# Side chain by side chain: a nanobody against a Vibrio GGDEF domain

A glutamate stood out from a helix of the target, a GGDEF domain-containing protein from Vibrio, offering its charged carboxylate to any binder that approached. The site also took in a short strand and a patch of hydrophobic side chains. The binder was a 115-residue nanobody, numbered here sequentially along the chain, as is the target. All structures and binding effects below came from computation and are not experimental results.

Target sequence: RTQGIDFHVAILDLDNFKSLNDRFGHDAGDKSLIHAVNTIKSHLLDCDLLARVGGEEFAIVLRSRSSQQALDTLETIRNALETTTVQHSGCDMSFTASIGVPQVCRLDASFEPLVKRADLALYKAKETGRNRVEFHIGEER

Starting nanobody: QVQLQESGGGLVQAGGSLRLSCAVSGISASEYDLYWYRQAPGKQRELVAIIYSDGITNYADSAKGRFTISRDNTKNTVYLQMDNLKPEDTAVYYCNAKVDFIHYWGQGTQVTVSS

A model of the two together, with the target as the first chain:
């Protein structure tokens, strides 16, 4: 059991968001961001947090659940984004997201080290094909 | 021009099986992610199964263990094998291809499962 940490952090980034804006306009991008926020929020508890930390990047803090339940929630969010559509200009559109999750290694947790490790996992998710949840597997040394 | 045509729907008793087919034209079925969705009367459309371009598959919880998505590249056709059908599986089933960000839909095929 992880000591001193009772929350789970993830960084979520929308895949190919610049391409979506470039090809379909910023109105499509704005609708996609709204859809992403609504979809993420629909899977969160009242005690959870969602914050936009960049143009297409979100931080998620999950509480009141086990590590496995947190992973299940994140995978549910990823799948919901992939499988639901947004209407724009008569077209059904969808997008995916990559999610980075830090391995929790410390009793005394602050957000900054966890966010940094989540960013590393997110980078790996993007390099290995996008549309996935990745963990930063911390070195055990 | 991307076109999708479903077939194989019909009436079947609970516990029975059906195989749906989706003929794909205008694109190669092996190069894009392909989906089966369904929509029961008065319900929201829901995902049933995905086959990704690399051959990996994924299923909604309601379909796991009973339904199998597959692809025949020589016929440019995607299949949904549905076994152990239940009345709750009654719906119009839609084939779908995603090209870039845009979804292309077939016209749908009705599946009705009687008790």
């Amino acid at each position: 059991r992880t000591q001193g940490i009772d929350f789970h952090v993830a960084i979520l980034d929308l895949d190919n968001f610049k391409s979506l804006n470039d090809r379909f306009g910023h109105d499509a991008g704005d609708k996609s961001l709204i859809h992403a926020v609504n979809t993420i929020k629909s899977h969160l508890l009242d005690c959870d947090l969602l914050a936009r930390v960049g143009g297409e990047e979100f931080a998620i803090v999950l509480r009141s659940r086990s590590s496995q339940q947190a992973l299940d929630t994140l995978e549910t969010i990823r799948n919901a984004l992939e499988t639901t559509t947004v209407q724009h200009s008569g077209c059904d559109m969808s997008f995916t997201a990559s999610i980075g999750v830090p391995q929790v290694c410390r009793l005394d947790a602050s957000f900054e080290p966890l966010v940094k490790r989540a960013d590393l996992a997110l980078y790996k998710a993007k390099e290995t094909g996008r549309n996935r949840v990745e963990f930063h597997i911390g070195e055990e040394r | 021009q991307v076109q999708l045509q479903e077939s194989g729907g019909g009436l079947v008793q609970a516990g029975g099986s059906l195989r749906l087919s989706c003929a794909v034209s205008g694109i190669s079925a092996s190069e894009y992610d392909l989906y089966w969705y369904r929509q029961a009367p008065g319900k929201q459309r829901e995902l049933v199964a995905i086959i990704y371009s690399d051959g990996i598959t994924n299923y909604a919880d309601s379909a796991k263990g009973r339904f199998t998505i597959s692809r025949d590249n020589t016929k440019n056709t995607v299949y949904l094998q549905m076994d152990n059908l239940k009345p709750e599986d009654t719906a119009v089933y839609y084939c779908n291809a995603k090209v870039d960000f845009i979804h292309y839909w077939g016209q749908g095929t009705q599946v009705t499962v009687s008790s």

In the starting model, the binder's CDR2 residue Y52 met that glutamate, E82, while framework residues Y37 and L47 touched the target's T83. CDR3 ran alongside target residues D92 to S94. Each round tested one swap in the current lead, the best design up to that point.

## Round 1: Y52F

Following Y52F, the complex showed impaired predicted binding. The binder's tyrosine had rested against the target's E82 and hydrogen-bonded to it. Phenylalanine keeps the ring but lacks the hydroxyl, so that bond was no longer possible. The variant could not be placed reliably, however, which left the cause uncertain.

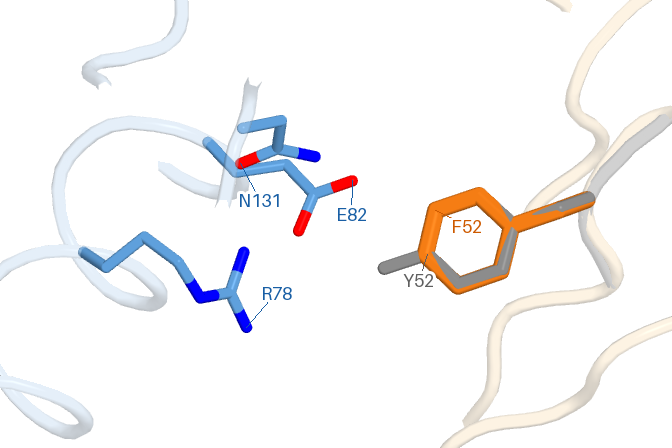
Y52F laid onto the earlier design's pose near target R78, E82 and N131, with the old side chain gray, the new one orange and target residues blue. Here and below, any dashes link polar atoms that lie close in one sampled model; the text follows the consensus of the predictions, so the two can differ.

## Round 2: F101M

Predicted binding deteriorated after F101M. In CDR3, F101 had nestled among the target's N16, S19, L20, F24 and M93, with its backbone bonded to that of S94. Methionine is also hydrophobic, but a flexible chain may fill such a space less well than a flat ring. Again, no dependable pose was available to check this.

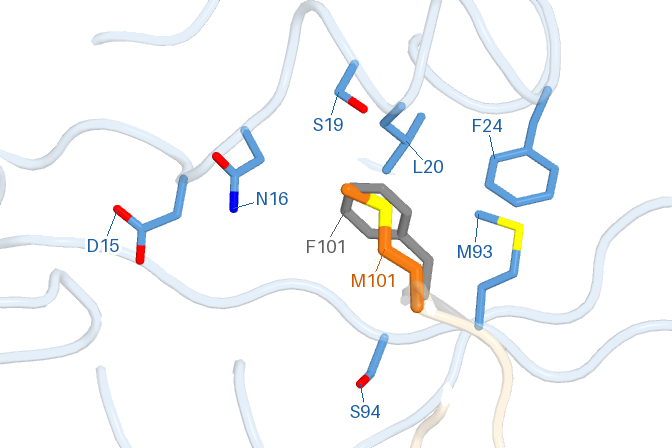
F101M beside target N16, S19, L20, F24 and M93.

## Round 3: K98R

The computed verdict on K98R was a large improvement. The CDR3 lysine had hydrogen-bonded to the side chain and backbone of the target's S94, whereas arginine only grazed S94 and T96. Elsewhere, the binder's Y35 gained a hydrogen bond and close contact with E82. The benefit may therefore have come from how the whole interface settled, since arginine's own contacts did not explain it. This design became the current lead.

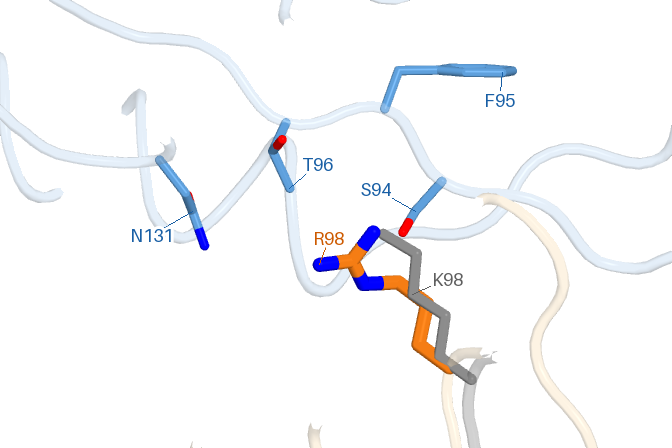
K98R beside target S94, F95 and T96.

## Round 4: Y35F

Introducing Y35F impaired predicted binding. Without its hydroxyl, this CDR1 residue lost the hydrogen bond to the target's E82 and hardly reached it. The binder's N58 gained a bond to N79, R98 gained one to the E82 backbone, and D33 no longer sat close to E82's like charge. None of this compensated, suggesting that the hydroxyl mattered.

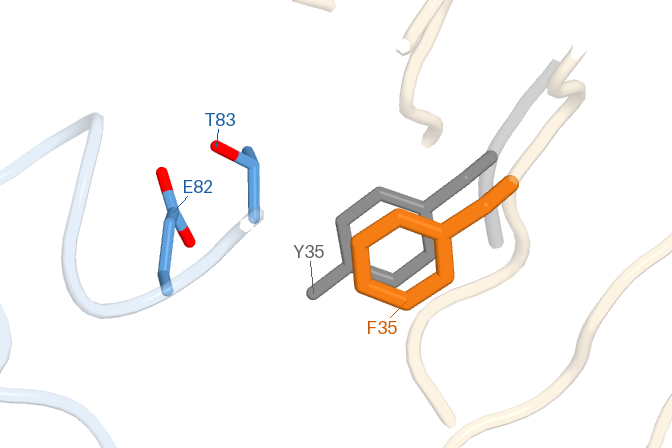
Y35F beside target E82 and T83.

## Round 5: N58K

With N58K, the complex showed improved predicted binding. The CDR2 asparagine had only brushed the target's E75, R78 and N79. Lysine, longer and positively charged, formed a salt bridge with E75. That pairing apparently outweighed both its nearness to the positive R78 and a lost contact between the binder's F101 and the target's F95. The swap joined K98R in the current lead, where R98 now hydrogen-bonded to S94.

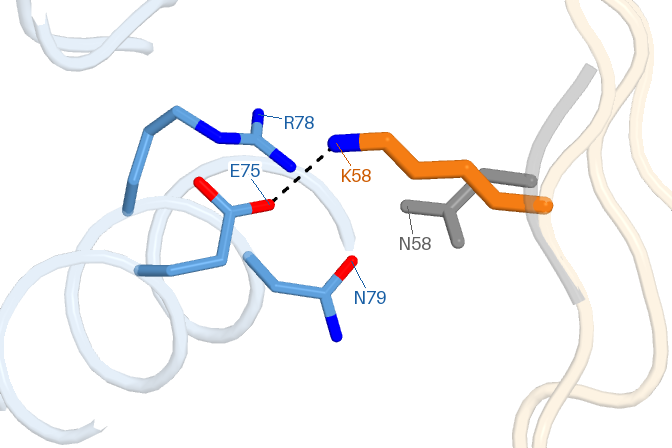
N58K beside target E75, R78 and N79.

## Round 6: F101H

Modelled binding deteriorated sharply after F101H. Histidine still touched the target's N16 and L20 and added a hydrogen bond to the S94 backbone, but it lost F24 and M93. The binder's R98 also let go of S94. A smaller, more polar ring seemed a poor match for these hydrophobic neighbours, even with an extra bond.

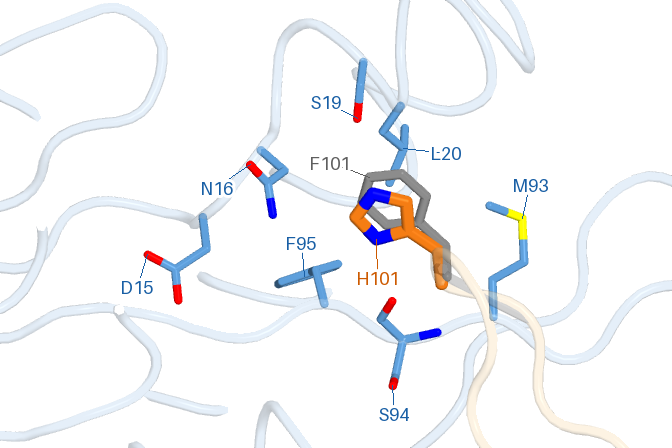
F101H beside target N16, L20, M93 and S94.

## Round 7: H103Q

For H103Q, the predicted verdict was worse binding. The CDR3 histidine had lain against the target's T85, D92, M93 and S94, hydrogen-bonding to S94 and pairing backbones with D92. Glutamine kept the pairing and most of the packing, but bonded to T85 instead of S94. The binder's R98 also exchanged its S94 bonds for simple contact, while F101 regained F95. The weakened network around S94 was a plausible cause.

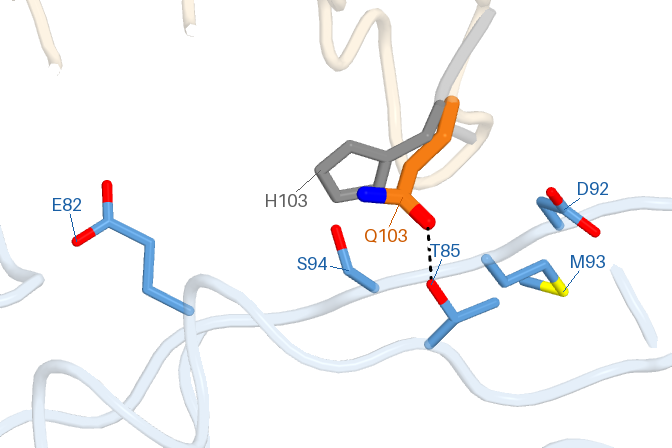
H103Q beside target T85, D92, M93 and S94.

## Round 8: Y52W

Placed in the current lead, Y52W greatly impaired predicted binding. Like tyrosine, tryptophan leaned on the target's E82 and hydrogen-bonded to it. The binder's I102 lost contact with M93, while Y35 gained T83 and F101 gained F95. The larger ring may have nudged the interface, but these modest shifts did not account for so large a drop.

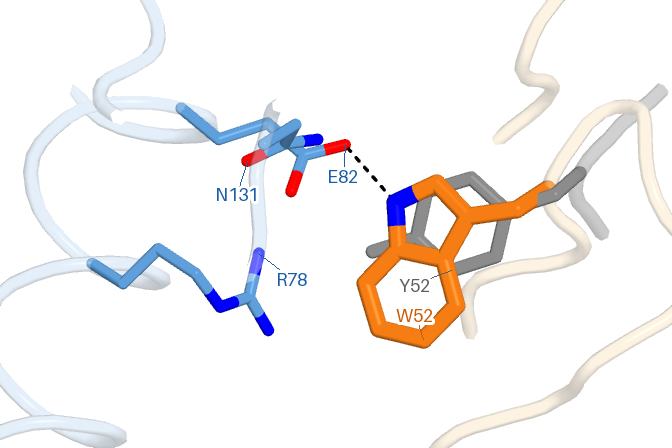
Y52W beside target R78, E82 and N131.

## Round 9: R98E

Following R98E, the complex showed severely impaired predicted binding, and its arrangement could not be established with confidence. Arginine had hydrogen-bonded to the side chain and backbone of the target's S94. Glutamate is shorter, cannot donate hydrogen bonds when charged, and would bring negative charge toward a site containing E82 and D92. Any of these could have contributed.

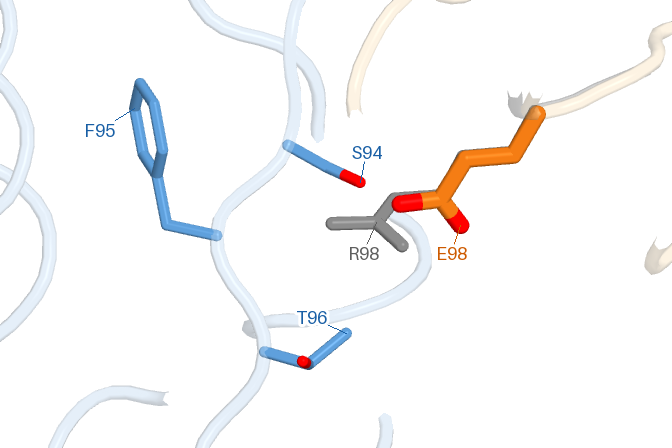
R98E laid onto the earlier design's pose near target S94, F95 and T96.

## Round 10: R98Y

Computed binding deteriorated steeply after R98Y. Tyrosine lay against the target's S94 and kept a bond to its backbone, though not to its side chain. The binder's H103 gained a bond to the E82 backbone, but L47 lost T83, Y52 lost its packing against E82, and F101 lost M93. Such scattered losses suggested that the rigid ring disturbed the overall fit.

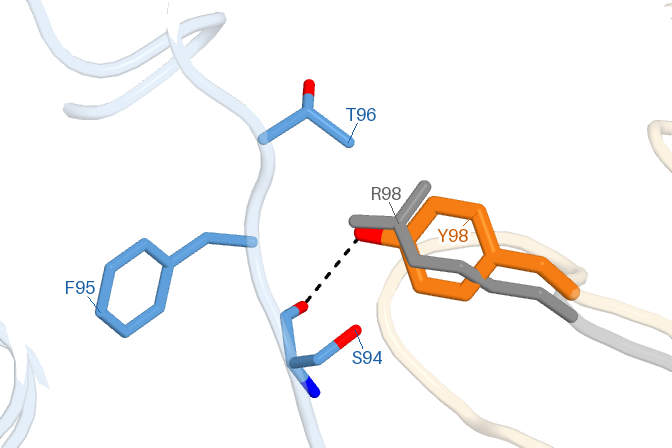
R98Y beside target S94, F95 and T96.

## Round 11: Y35R

The modelled verdict on Y35R was much worse binding. An arginine near the target's E82 might look like a ready salt bridge, but none formed. It bonded only to the E82 backbone, giving up tyrosine's packing and side-chain hydrogen bond. Together with Y35F, this suggested that the position needed a ring with a well-placed donor.

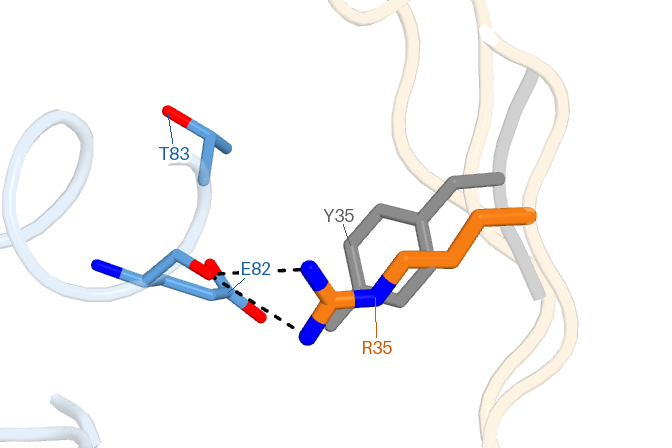
Y35R beside target E82 and T83.

## Round 12: D33N

Once introduced, D33N improved predicted binding. The CDR1 aspartate had held its negative charge close to the target's negative E82. Asparagine is nearly the same size, but its amide is neutral and can donate a hydrogen bond, which it did, to E82. A likely repulsion thus became an attraction with little change in shape. The current lead now carried D33N, N58K and K98R.

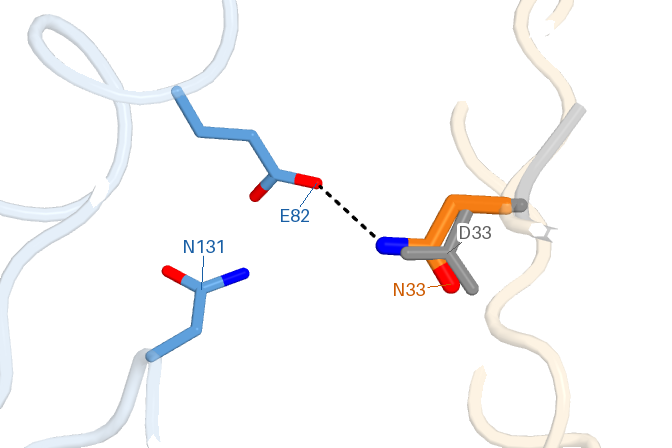
D33N beside target E82 and N131.

## Round 13: R98K

Following R98K, which restored the original lysine, the complex showed impaired predicted binding. Lysine made the same kinds of bonds to the target's S94 as arginine had. The differences lay elsewhere: the binder's N33 lost its bond to E82, and Y52 lost one it had by then formed with R78, although F101 regained F95. As in round 3, arginine seemed to help by supporting contacts around the target's helix.

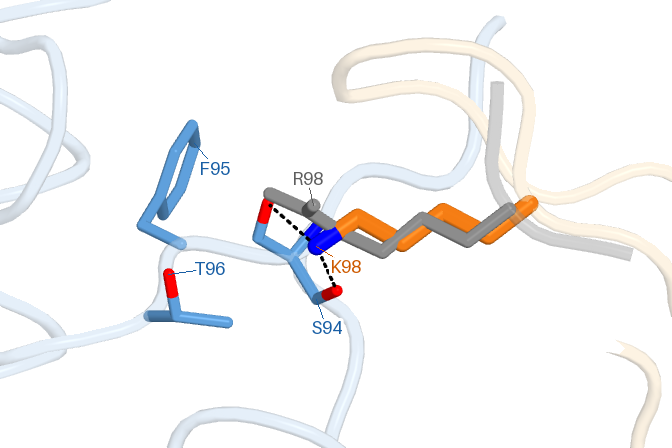
R98K beside target S94, F95 and T96.

## Round 14: H103G

Predicted binding deteriorated greatly after H103G. Glycine retained only the backbone bond to the target's D92, losing all of histidine's packing and its bond to S94. The binder's N33–E82 and Y52–R78 bonds to the target also vanished, as did R98's bond to the S94 backbone. New contacts by R98 and F101 did not make up the difference. Removing the side chain probably left a gap and loosened CDR3.

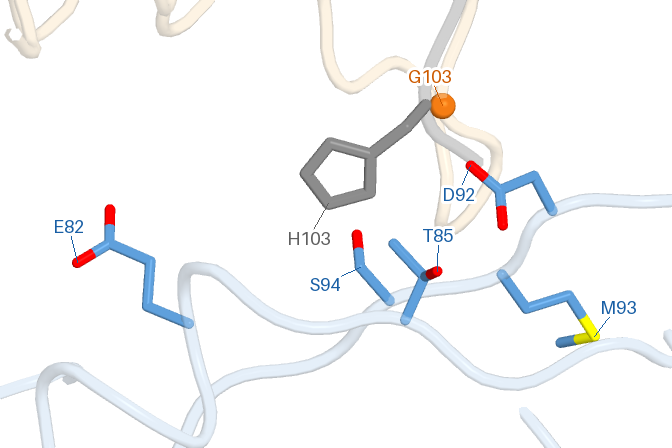
H103G beside target T85, D92, M93 and S94.

## Round 15: Y52L

For Y52L, the computed verdict was far worse binding. Tyrosine had hydrogen-bonded to both R78 and E82 of the target while resting against E82. Leucine made no lasting contact with the target. A purely hydrophobic side chain has nothing to offer either charged group, which may have made it a poor neighbour for them.

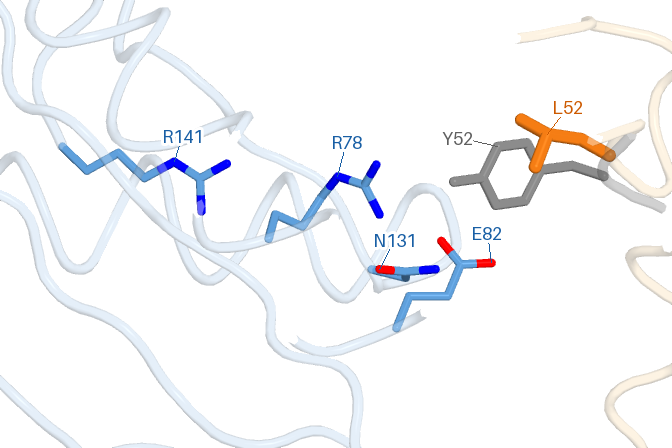
Y52L near target R78, E82 and N131.

## Round 16: Y52Q

When introduced, Y52Q had essentially no effect on predicted binding, and the current lead was retained. Like leucine, glutamine kept none of tyrosine's contacts with the target's R78 and E82, so those contacts alone could not explain the results at this position. Perhaps a flexible polar group was comfortable in charged surroundings where nonpolar phenylalanine and leucine, or bulky tryptophan, were not.

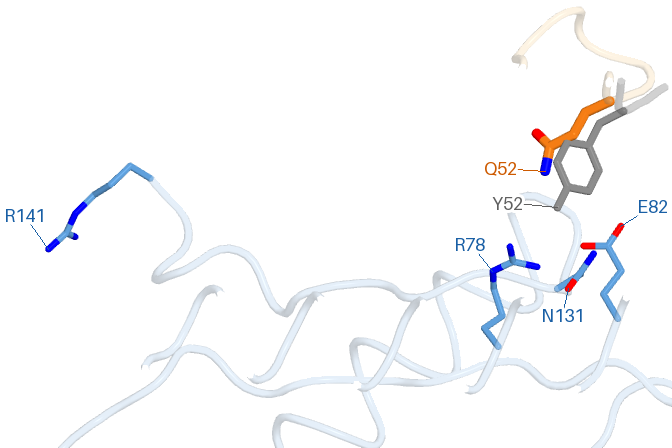
Y52Q near target R78, E82 and N131.

## Round 17: F101Y

Following F101Y, the complex showed roughly unchanged predicted binding, so phenylalanine stayed. Tyrosine preserved the contacts with the target's N16, L20, F24 and M93 and the backbone bond to S94. It added hydrogen bonds to S19 and the backbones of N16 and L20. These may only have repaid the cost of taking a hydroxyl out of water, with the six-membered ring doing the main work.

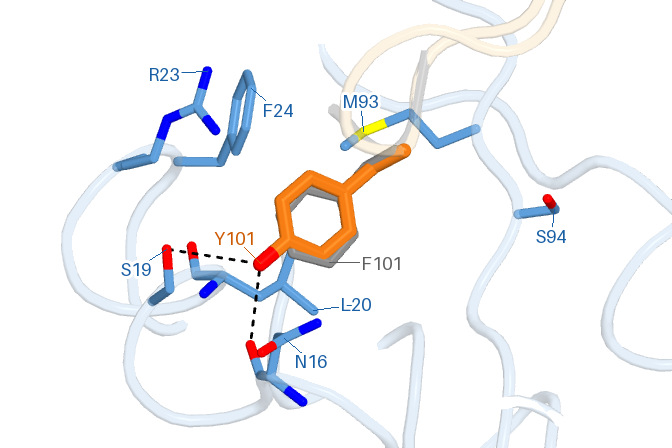
F101Y beside target N16, S19, L20, F24 and M93.

## The resulting design

The best design overall carried D33N, N58K and K98R. It was predicted to bind far better than the starting nanobody, and its interface was modelled with confidence.

Final nanobody: QVQLQESGGGLVQAGGSLRLSCAVSGISASEYNLYWYRQAPGKQRELVAIIYSDGITKYADSAKGRFTISRDNTKNTVYLQMDNLKPEDTAVYYCNARVDFIHYWGQGTQVTVSS

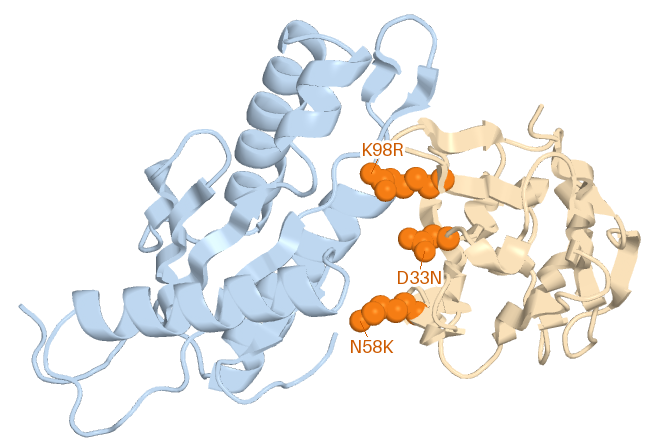
The final complex, with the target pale blue, the binder pale orange and the side chains that differ from the start shown as orange spheres.

## What this target wants from a binder

Around the target's E82, the predictions favored neutral hydrogen-bond donors: asparagine at binder position 33 and tyrosine at 35 and 52, with glutamine an acceptable alternative at 52. Farther along that helix, they favored lysine at 58 to pair with E75.

In CDR3, they favored arginine at 98 beside the target's S94, phenylalanine or tyrosine at 101 against L20, F24 and M93, and histidine at 103 to cover T85 and D92 to S94. Backbone bonds from 101 and 103 aligned this loop with the target. Other binder residues contributed contacts but were never varied, so their preferences remained unknown: Y37 and L47 at T83, D100 in a salt bridge with R23, I102 against F24 and C91, and W105 bonded to D92.

The predictions argued against negative charge at binder positions 33 and 98, a tyrosine at 98, phenylalanine or arginine at 35, and nonpolar or oversized side chains at 52. They also disfavored giving up the six-membered ring at 101 or the histidine ring at 103. Extra hydrogen bonds alone did not ensure better predicted binding, and the favored side chains were those that also left the rest of the interface well seated.